Supplementary Note: Sequence changes in a 66-residue minibinder against FKBP15-2

The target was the peptidyl-prolyl cis-trans isomerase FKBP15-2 from Euphyllophyta, a member of an enzyme family that interconverts the cis and trans forms of peptide bonds preceding proline. Every structure here was generated by a model, and every binding effect was predicted from the modelled interface; nothing was measured.

Target sequence: MASKMSLRYSLFLIFFSLISLQGFAKKTGDVSELQIGVKFKPKTCEVQAHKGDTIKVHYRGKLTDGTVFDSSFERGDPFEFKLGSGQVIKGWDQGLLGACVGEKRKLKIPAKLGYGEQGSPPTIPGGATLIFDTELIAVNEKPAGGEEYGGDEDDEGYGNDEL

Starting design: MSKEEKLEELRELIIALAESLPKAIREFAEKLEEDEDDLGGSPMIIGIIARHLEKAMKEYERVAKQ

In silico complex, binder last:
């Protein structure tokens, strides 16, 4: 009697523990809210982006599996838009507020602040978390003061894993 | 991958992108008519699709000439 009940409870507890371990051990790339990682911030913030500013941003956009779906670096020109105007996804309009010219931010954007559950196939799958590496180049045509803007200039950062 | 396989893969991609672009443009136009304050990032995604389509078309021509 006791050994049969113990075996049944042991199997149930092992099953429950395995479910819990899989949940803890499995790392997801998805996020439930916008995450903003400041990768580099200039020593002084002479020019800062506010809502309504026209800003220029270099970026590389990836899916959680590492697929690069867009990059301004390959085109050579930063992307220009009016911050807070809905010309870009909500994750950008929110995630780039207050950035200093020269600042590099990594944005992890949940689907609700990106392209939603429907996405934009074949380019963006439905429900996709989007990862952007960004660099603020200018605000209202004002670049970073006095220093040569450098990081991506001549390195041929073009990836060969894209079609 | 053979030349013919590359061209077929590129053809399928080009068709998918070409079908998705009008849908994105229609959604943009509808947002402009209903709520101009939130474009839902439509200009951005339209640009992405167009660049992917241009890149795929250029690659198709390059491979076809090999």
């Amino acid at each position: 009697m006791a050994s049969k009940m113990s075996l049944r409870y042991s199997l149930f507890l092992i099953f429950f523990s395995l479910i819990s371990l899989q949940g803890f051990a499995k790392k997801t790339g998805d996020v439930s809210e916008l995450q903003i990682g400041v990768k580099f911030k200039p020593k002084t913030c002479e020019v800062q982006a506010h809502k309504g500013d026209t800003i220029k941003v270099h970026y590389r956009g990836k899916l959680t599996d590492g697929t690069v779906f867009d990059s301004s670096f390959e085109r050579g020109d930063p992307f220009e838009f009016k911050l807070g105007s809905g010309q870009v996804i909500k994750g950008w309009d929110q995630g780039l507020l207050g950035a200093c010219v020269g600042e590099k931010r990594k944005l992890k954007i949940p689907a609700k602040l990106g392209y939603g559950e429907q996405g934009s196939p074949p380019t963006i799958p439905g429900g996709a978390t989007l990862i952007f590496d960004t660099e603020l180049i200018a605000v209202n045509e004002k670049p970073a003061g006095g220093e040569e803007y450098g990081g991506d200039e001549d390195d041929e950062g073009y990836g060969n894993d894209e079609l | 991958m053979s030349k013919e396989e590359k061209l077929e893969e590129l053809r399928e991609l080009i068709i998918a992108l070409a079908e998705s672009l009008p849908k994105a443009i229609r959604e943009f136009a509808e947002k402009l008519e209903e709520d101009e304050d939130d474009l839902g990032g439509s200009p951005m995604i339209i640009g992405i699709i167009a660049r992917h389509l241009e890149k795929a078309m250029k690659e198709y021509e390059r491979v076809a000439k090999q």

In its modelled complex, the starting binder met the target through two helices and the loop between them. On helix 1, A16 and L17 lay against target P122. In the loop, D38 formed a salt bridge with target K90, and the backbone of G41 hydrogen-bonded to that of target G86. On helix 2, P43 rested on Q87, M44 on V88, W92 and F132, I45 on Y115 and S120, and I48 on F69 and D70, all target residues. R51 paired with target D70 while lying close to the like-charged R75, and the H52 side chain hydrogen-bonded to the backbone of target F69. Each design below was compared with the working design, meaning the best one up to that point.

1. The first design carried the substitutions L39H, P43H and R51N. Relative to the starting design, its predicted affinity for the target decreased. H39 gained contact with target G86, but H43 kept only a marginal touch on Q87, where P43 had rested. N51 lost the salt bridge to target D70, probably a real cost because asparagine carries no charge. A new salt bridge between binder K55 and target E74 did not offset the losses. The starting design remained the working design.

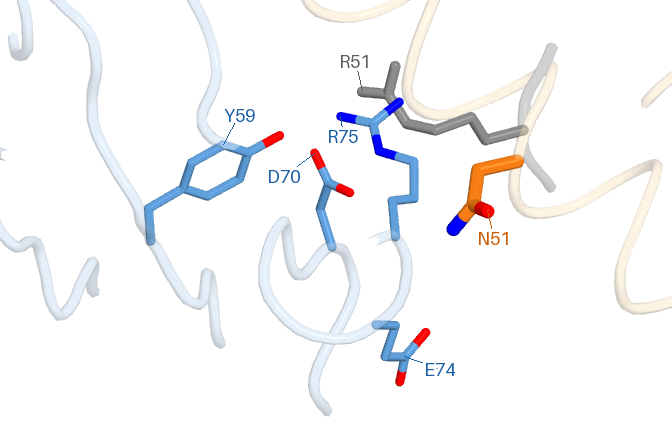
Close-up of R51N, with the old side chain in gray, the new one in orange and target residues Y59, D70, E74 and R75 in blue. The close-ups each come from a single predicted structure, whose polar contacts are dashed; some don't hold up in repeat predictions, and the text doesn't count them.

2. The second design combined G41M, R51I and K55I, changes predicted to hurt binding badly. The model could not settle on a placement for this variant, so its new contacts are unknown. Before the change, G41 supplied the backbone hydrogen bond to target G86, R51 the salt bridge to D70, and K55 only a slight contact with E74. Isoleucine at 51 cannot pair with an acid, which may have contributed. None of the three was kept.

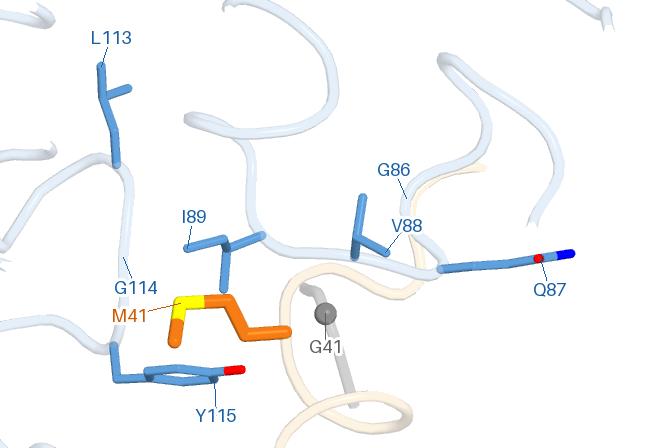
Close-up of G41M, the variant laid onto the earlier design's pose, with target residues G86, Q87, V88, I89, L113, G114 and Y115.

3. With L39D and S42I, predicted binding worsened greatly, and the working design stood. L39, in the loop, had only grazed target G86 and Q87, and S42, at the start of helix 2, had no steady contact. Since neither residue contributed much before, and no reliable pose was obtained afterwards, the contacts do not explain the size of the loss.

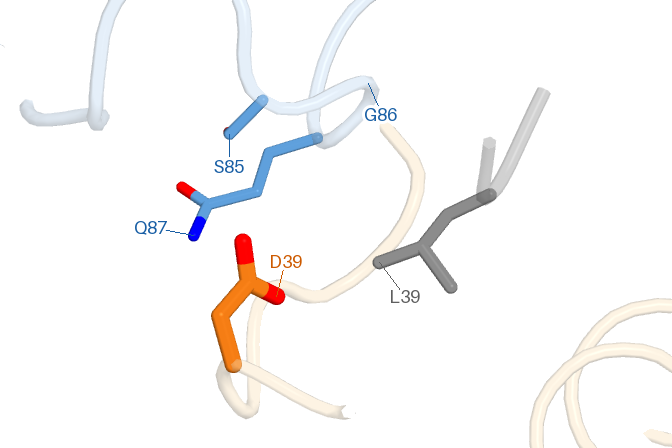
Close-up of L39D, the variant laid onto the earlier design's pose, with target residues S85, G86 and Q87.

4. The next design introduced L17Y, I45Y and K55N. In the modelled complex with the target, it was predicted to bind far less favorably than the working design, which was retained. L17 had lain against target P122 and I45 against Y115 and S120; K55 was peripheral. The binder's new position was not resolved. One plausible reason is that tyrosine is larger and more polar than the aliphatic side chains it replaced at these two contact points.

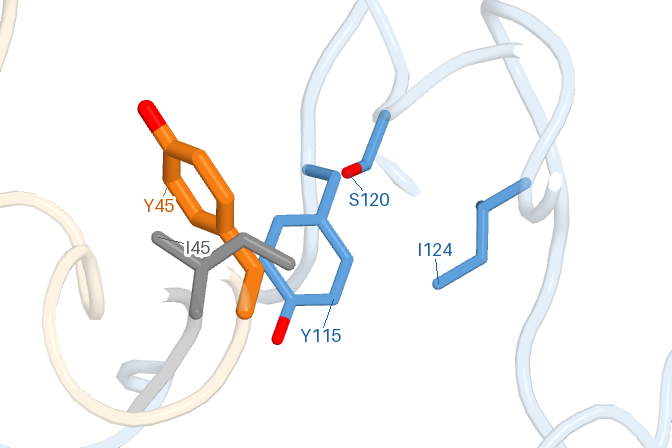
Close-up of I45Y, with target residues Y115, S120 and I124.

5. The fifth design joined S20R, G41Y and R51T. One would expect it to bind the target much more weakly than the working design, and it was set aside. S20, on helix 1, had only brushed target P121 and P122, whereas G41 and R51 held the hydrogen bond to G86 and the salt bridge to D70. The pose was again uncertain. Threonine has no charge to offer D70, a likely part of the loss, though the three changes cannot be separated.

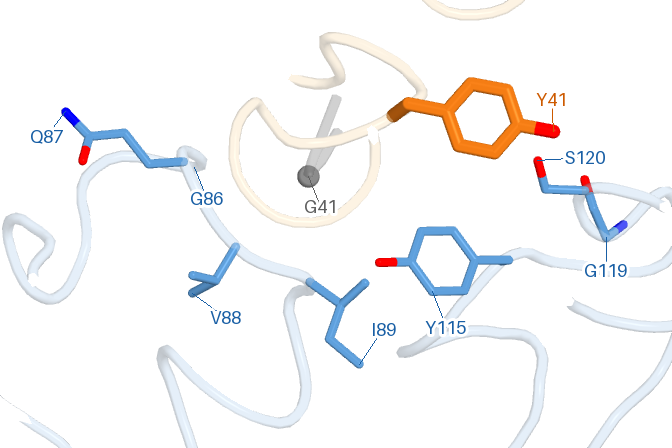
Close-up of G41Y, the variant laid onto the earlier design's pose, with target residues G86, Q87, V88, I89, Y115, G119 and S120.

6. Here F28Y, G40H and H52N were made together. The variant was predicted to show stronger binding than the starting design, and all three substitutions were carried forward. H40 gained a backbone-to-backbone hydrogen bond with target G86, where G40 had made only slight contact. N52 kept the side-chain hydrogen bond to the F69 backbone but gave up the packing of H52 against F69 and T123. Residue 28 touched nothing steadily in either form. The added loop hydrogen bond is the likeliest contributor.

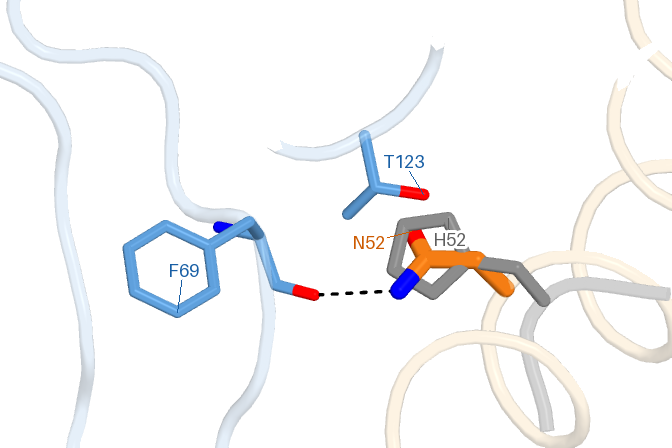
Close-up of H52N, with target residues F69 and T123.

7. S20E, A24Q and I25T, all on helix 1, were then added. Predicted affinity for the target increased relative to the working design, and the three were retained. E20 hydrogen-bonded to target S120 and lay against S120 and P121, while Q24 made a second hydrogen bond to S120; S20 and A24 had offered little or nothing. T25, like I25, had no steady contact. Polar side chains probably suit this serine, though the gain belongs to the set.

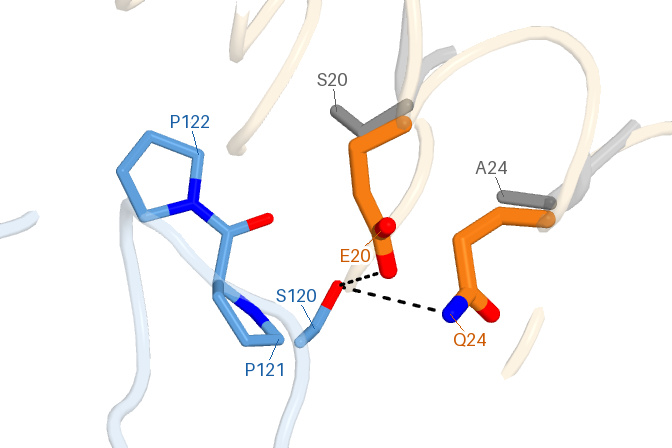
Close-up of S20E and A24Q, with target residues S120, P121 and P122.

8. This design returned two positions to their original residues, E20S and H40G, and added G41V. The changes were predicted to hurt binding severely, and they were dropped. S20 only skimmed target P121, and Q24 also lost its hydrogen bond to S120. In the loop, both backbone hydrogen bonds to G86 disappeared. V41 did gain apolar contact with target I89 and Y115, but this seemingly could not make up for the lost polar contacts.

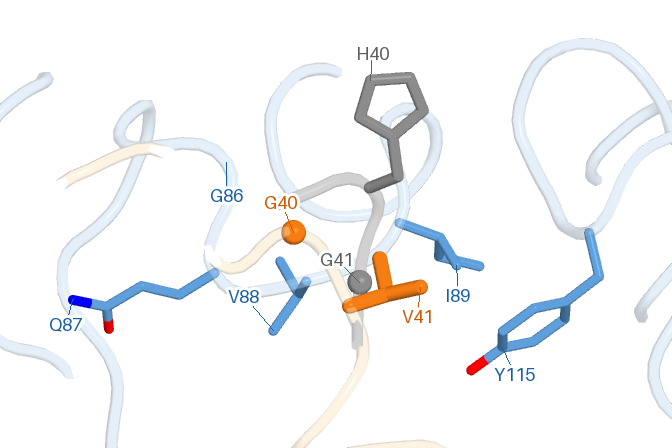
Close-up of G41V and H40G, with target residues G86, Q87, V88, I89 and Y115.

9. With E20S, L39E and G41V, predicted binding worsened, and the working design was unchanged. The binder shifted on the target. S20 again made only weak contact, with P121 and P122; E39 and V41 had no steady contact, and the hydrogen bonds from the backbones of H40 and G41 to target G86 were both gone. Losing hydrogen bonds at both S120 and G86 is a reasonable, if shared, explanation.

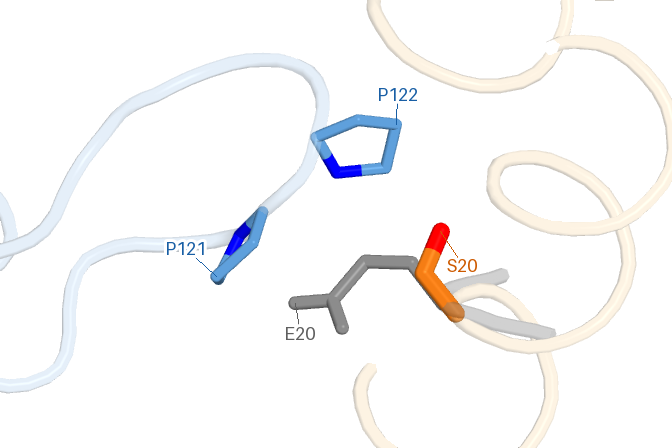
Close-up of E20S, the old binder laid onto the new pose, with target residues P121 and P122.

10. Q24L, D38T and R51K came next. In the modelled complex, this variant was predicted to bind far less favorably than the working design, which stayed in place. Q24 had hydrogen-bonded to target S120. D38 by now had only slight contact with S85, G86 and K90, while R51 had added a hydrogen bond to Y59 to its salt bridge with D70. No dependable pose emerged. Leucine cannot hydrogen-bond through its side chain, which may account for part of the loss.

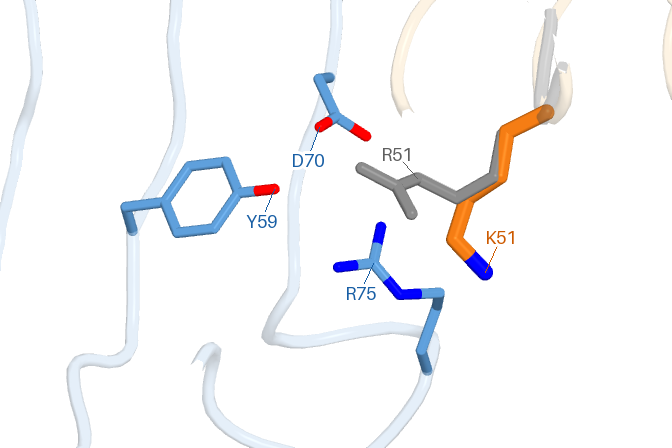
Close-up of R51K, the variant laid onto the earlier design's pose, with target residues Y59, D70 and R75.

11. This design contained A16F, E20Q and I48F. One would expect it to bind the target much more weakly than the working design, so nothing was kept. A16 had lain against target P122, E20 had bonded to S120, and I48 had rested on F69 and D70. The model gave no trustworthy placement afterwards. Phenylalanine is much bulkier than alanine and may not have fitted beside P122, but the three effects are entangled.

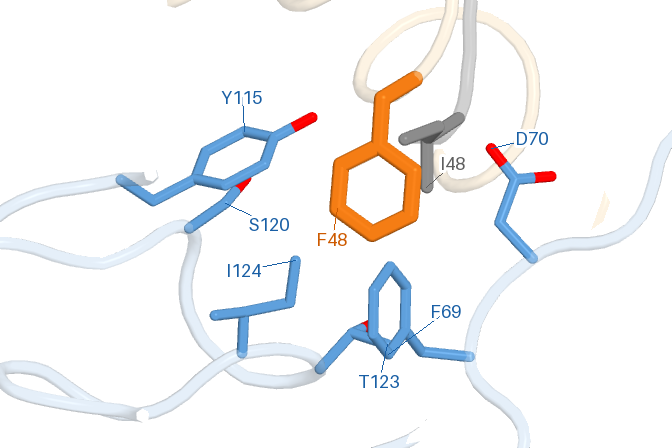
Close-up of I48F, with target residues F69, D70, Y115, S120, T123 and I124.

12. E20D and I49V were tested as a pair. The variant was predicted to show stronger binding than the working design, and both substitutions were carried forward. D20 preserved the hydrogen bond to target S120 but not the packing of E20 against S120 and P121. V49, on helix 2, made the same slight contact with S120 and T123 as I49. The listed contacts therefore do not explain the gain, although the acid at position 20 was conserved.

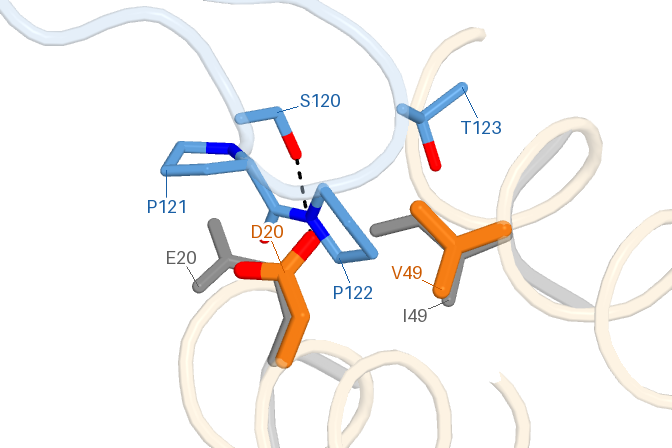
Close-up of E20D and I49V, with target residues S120, P121, P122 and T123.

13. Following L13Y, A16P and D38P, predicted affinity for the target decreased sharply against the working design, which was kept. Y13 lost the contact that L13 had made with target P122, whereas P16 still touched that proline. P38 gave up the weak contacts of D38. The loop rearranged: H40 exchanged its backbone hydrogen bond to G86 for packing on G86 and K90, and the G41 backbone bonded to that of V88. The lost apolar contact at 13 probably mattered, but not demonstrably on its own.

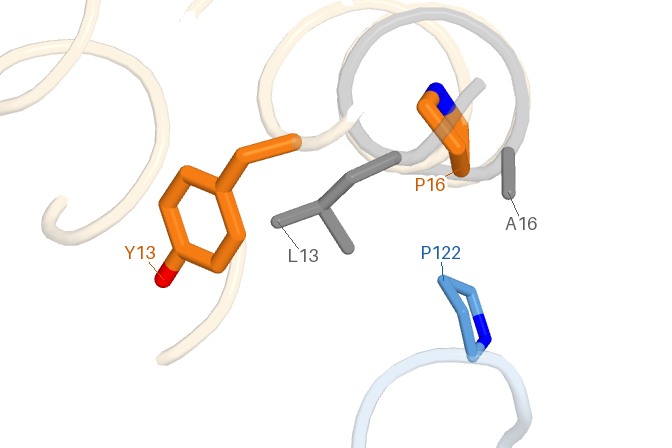
Close-up of A16P and L13Y, with target residue P122.

14. G41Y and N52M were combined next. The pair was predicted to hurt binding badly and was not adopted. G41 had supplied a backbone hydrogen bond to target G86, and the N52 side chain had bonded to the backbone of F69. The resulting pose could not be trusted. Methionine lacks the polar amide of asparagine, so loss of the F69 bond is a plausible factor, alongside the bulk added at 41.

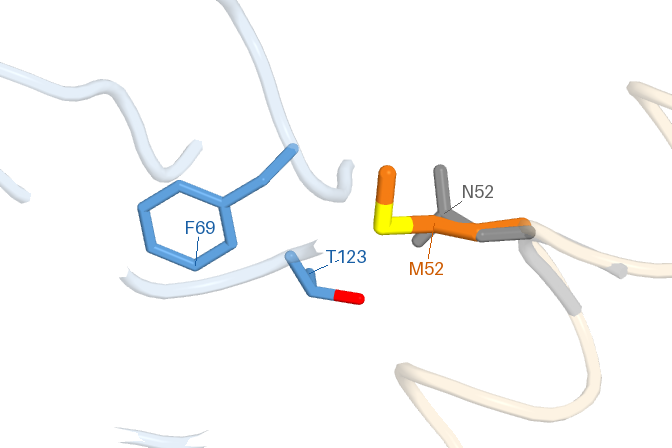
Close-up of N52M, the variant laid onto the earlier design's pose, with target residues F69 and T123.

15. With D20Q and G41I, predicted binding worsened greatly, and neither change was kept. Q20 made only slight contact with target S120 and P121 in place of the hydrogen bond from D20. I41 found no steady partner, and the G86 hydrogen bonds of both H40 and G41 vanished. S42 gained a side-chain hydrogen bond to the backbone of target Q87, evidently too little to compensate. Glutamine is polar but uncharged, which may make it a poorer partner here than an acid.

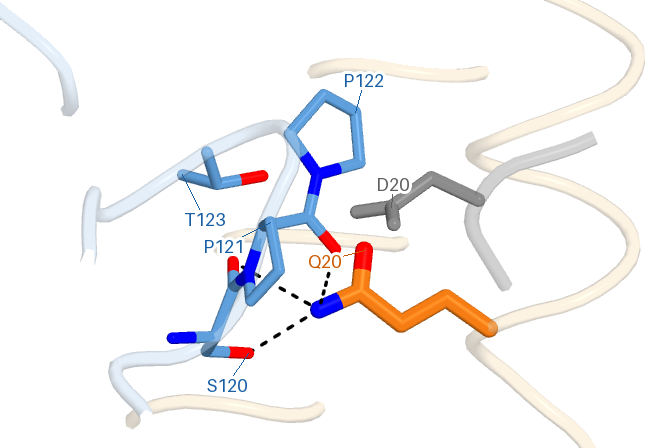
Close-up of D20Q, with target residues S120, P121, P122 and T123.

16. The substitutions here were L13Y, E27N and G41Q. In the modelled complex, the variant was predicted to bind less favorably than the working design, which held its place. Y13 kept its contact with target P122, and residue 27 was uninvolved throughout. Q41 only grazed G86 and Q87, and the backbone hydrogen bonds of 40 and 41 to G86 were lost. S42 gained backbone bonding and packing at Q87, while P43 left Q87 and M44 traded V88 for Y59. The disturbed loop is the likelier cause.

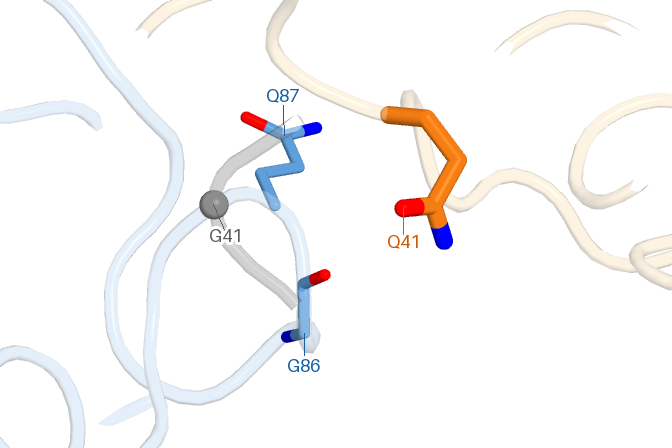
Close-up of G41Q, the old binder laid onto the new pose, with target residues G86 and Q87.

17. H40Q, M44Y and I45L were introduced together. One would expect this variant to bind the target much more weakly than the working design, and it was discarded. M44 had sat among target F79, V88, W92 and F132, I45 had lain on Y115 and S120, and H40 had bonded to G86 through its backbone. The model reached no firm placement. Tyrosine brings a polar hydroxyl into the largely apolar surroundings of residue 44, one possible reason.

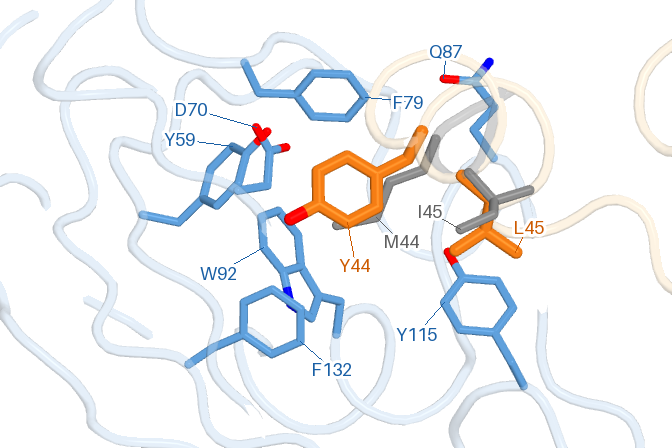
Close-up of M44Y and I45L, the variant laid onto the earlier design's pose, with target residues Y59, D70, F79, Q87, W92, Y115 and F132.

18. This design held L17I, D20F and I45G. It was predicted to show much weaker binding than the working design, and it was not adopted. L17 had rested on target P122, D20 had hydrogen-bonded to S120, and I45 had covered Y115 and S120. The new pose was unreliable. Phenylalanine cannot replace the acid's hydrogen bond, and glycine leaves no side chain to cover Y115; either could have contributed.

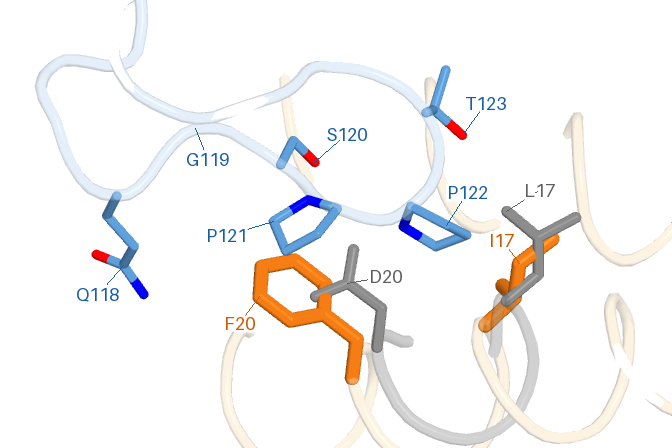
Close-up of D20F and L17I, with target residues Q118, G119, S120, P121, P122 and T123.

The best design overall was the one that introduced E20D and I49V. It differs from the starting design by S20D, A24Q, I25T, F28Y, G40H, I49V and H52N, and was predicted to bind far better.

Final design: MSKEEKLEELRELIIALAEDLPKQTREYAEKLEEDEDDLHGSPMIIGIVARNLEKAMKEYERVAKQ

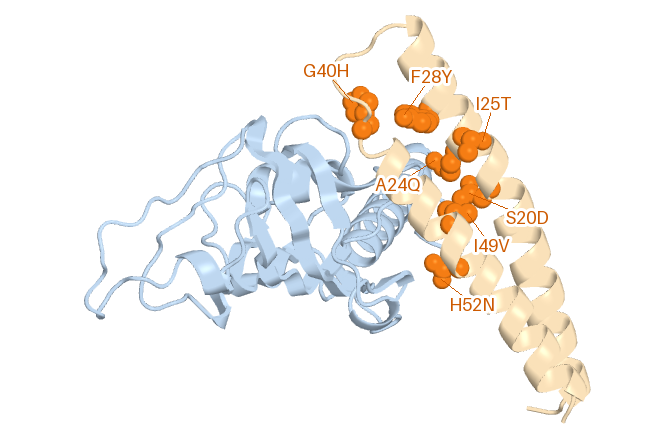
The whole final complex, with the target in pale blue, the binder in pale orange and the side chains that differ from the start shown as orange spheres.

Taken together, the predictions favor a binder that meets this target with three kinds of chemistry. Helix 1 should present apolar side chains at 13, 16 and 17 to target P122, with an acid at 20 and glutamine at 24 to hydrogen-bond with S120. Arginine, serine, glutamine and phenylalanine at 20 all appeared in designs that were predicted to be worse. The loop should keep glycine at 41, since methionine, tyrosine, valine, isoleucine and glutamine there all accompanied predicted losses, and histidine at 40, where the backbones of both residues can bond to G86. Helix 2 should keep proline at 43 against Q87, methionine at 44 among F79, V88, W92 and F132, and isoleucine at 45 and 48, over Y115 and S120 and over F69 and D70. Arginine is favored at 51 to pair with D70 and reach Y59; even lysine there came with a large predicted loss. A side chain able to hydrogen-bond to the F69 backbone, such as asparagine, suits 52. What to avoid is bulk at 41, loss of charge at 20 or 51, and changes to the apolar contacts of helix 2. Because substitutions were always made in groups, these remain tendencies rather than isolated effects, and the roles of residues 25, 28 and 49 are unexplained.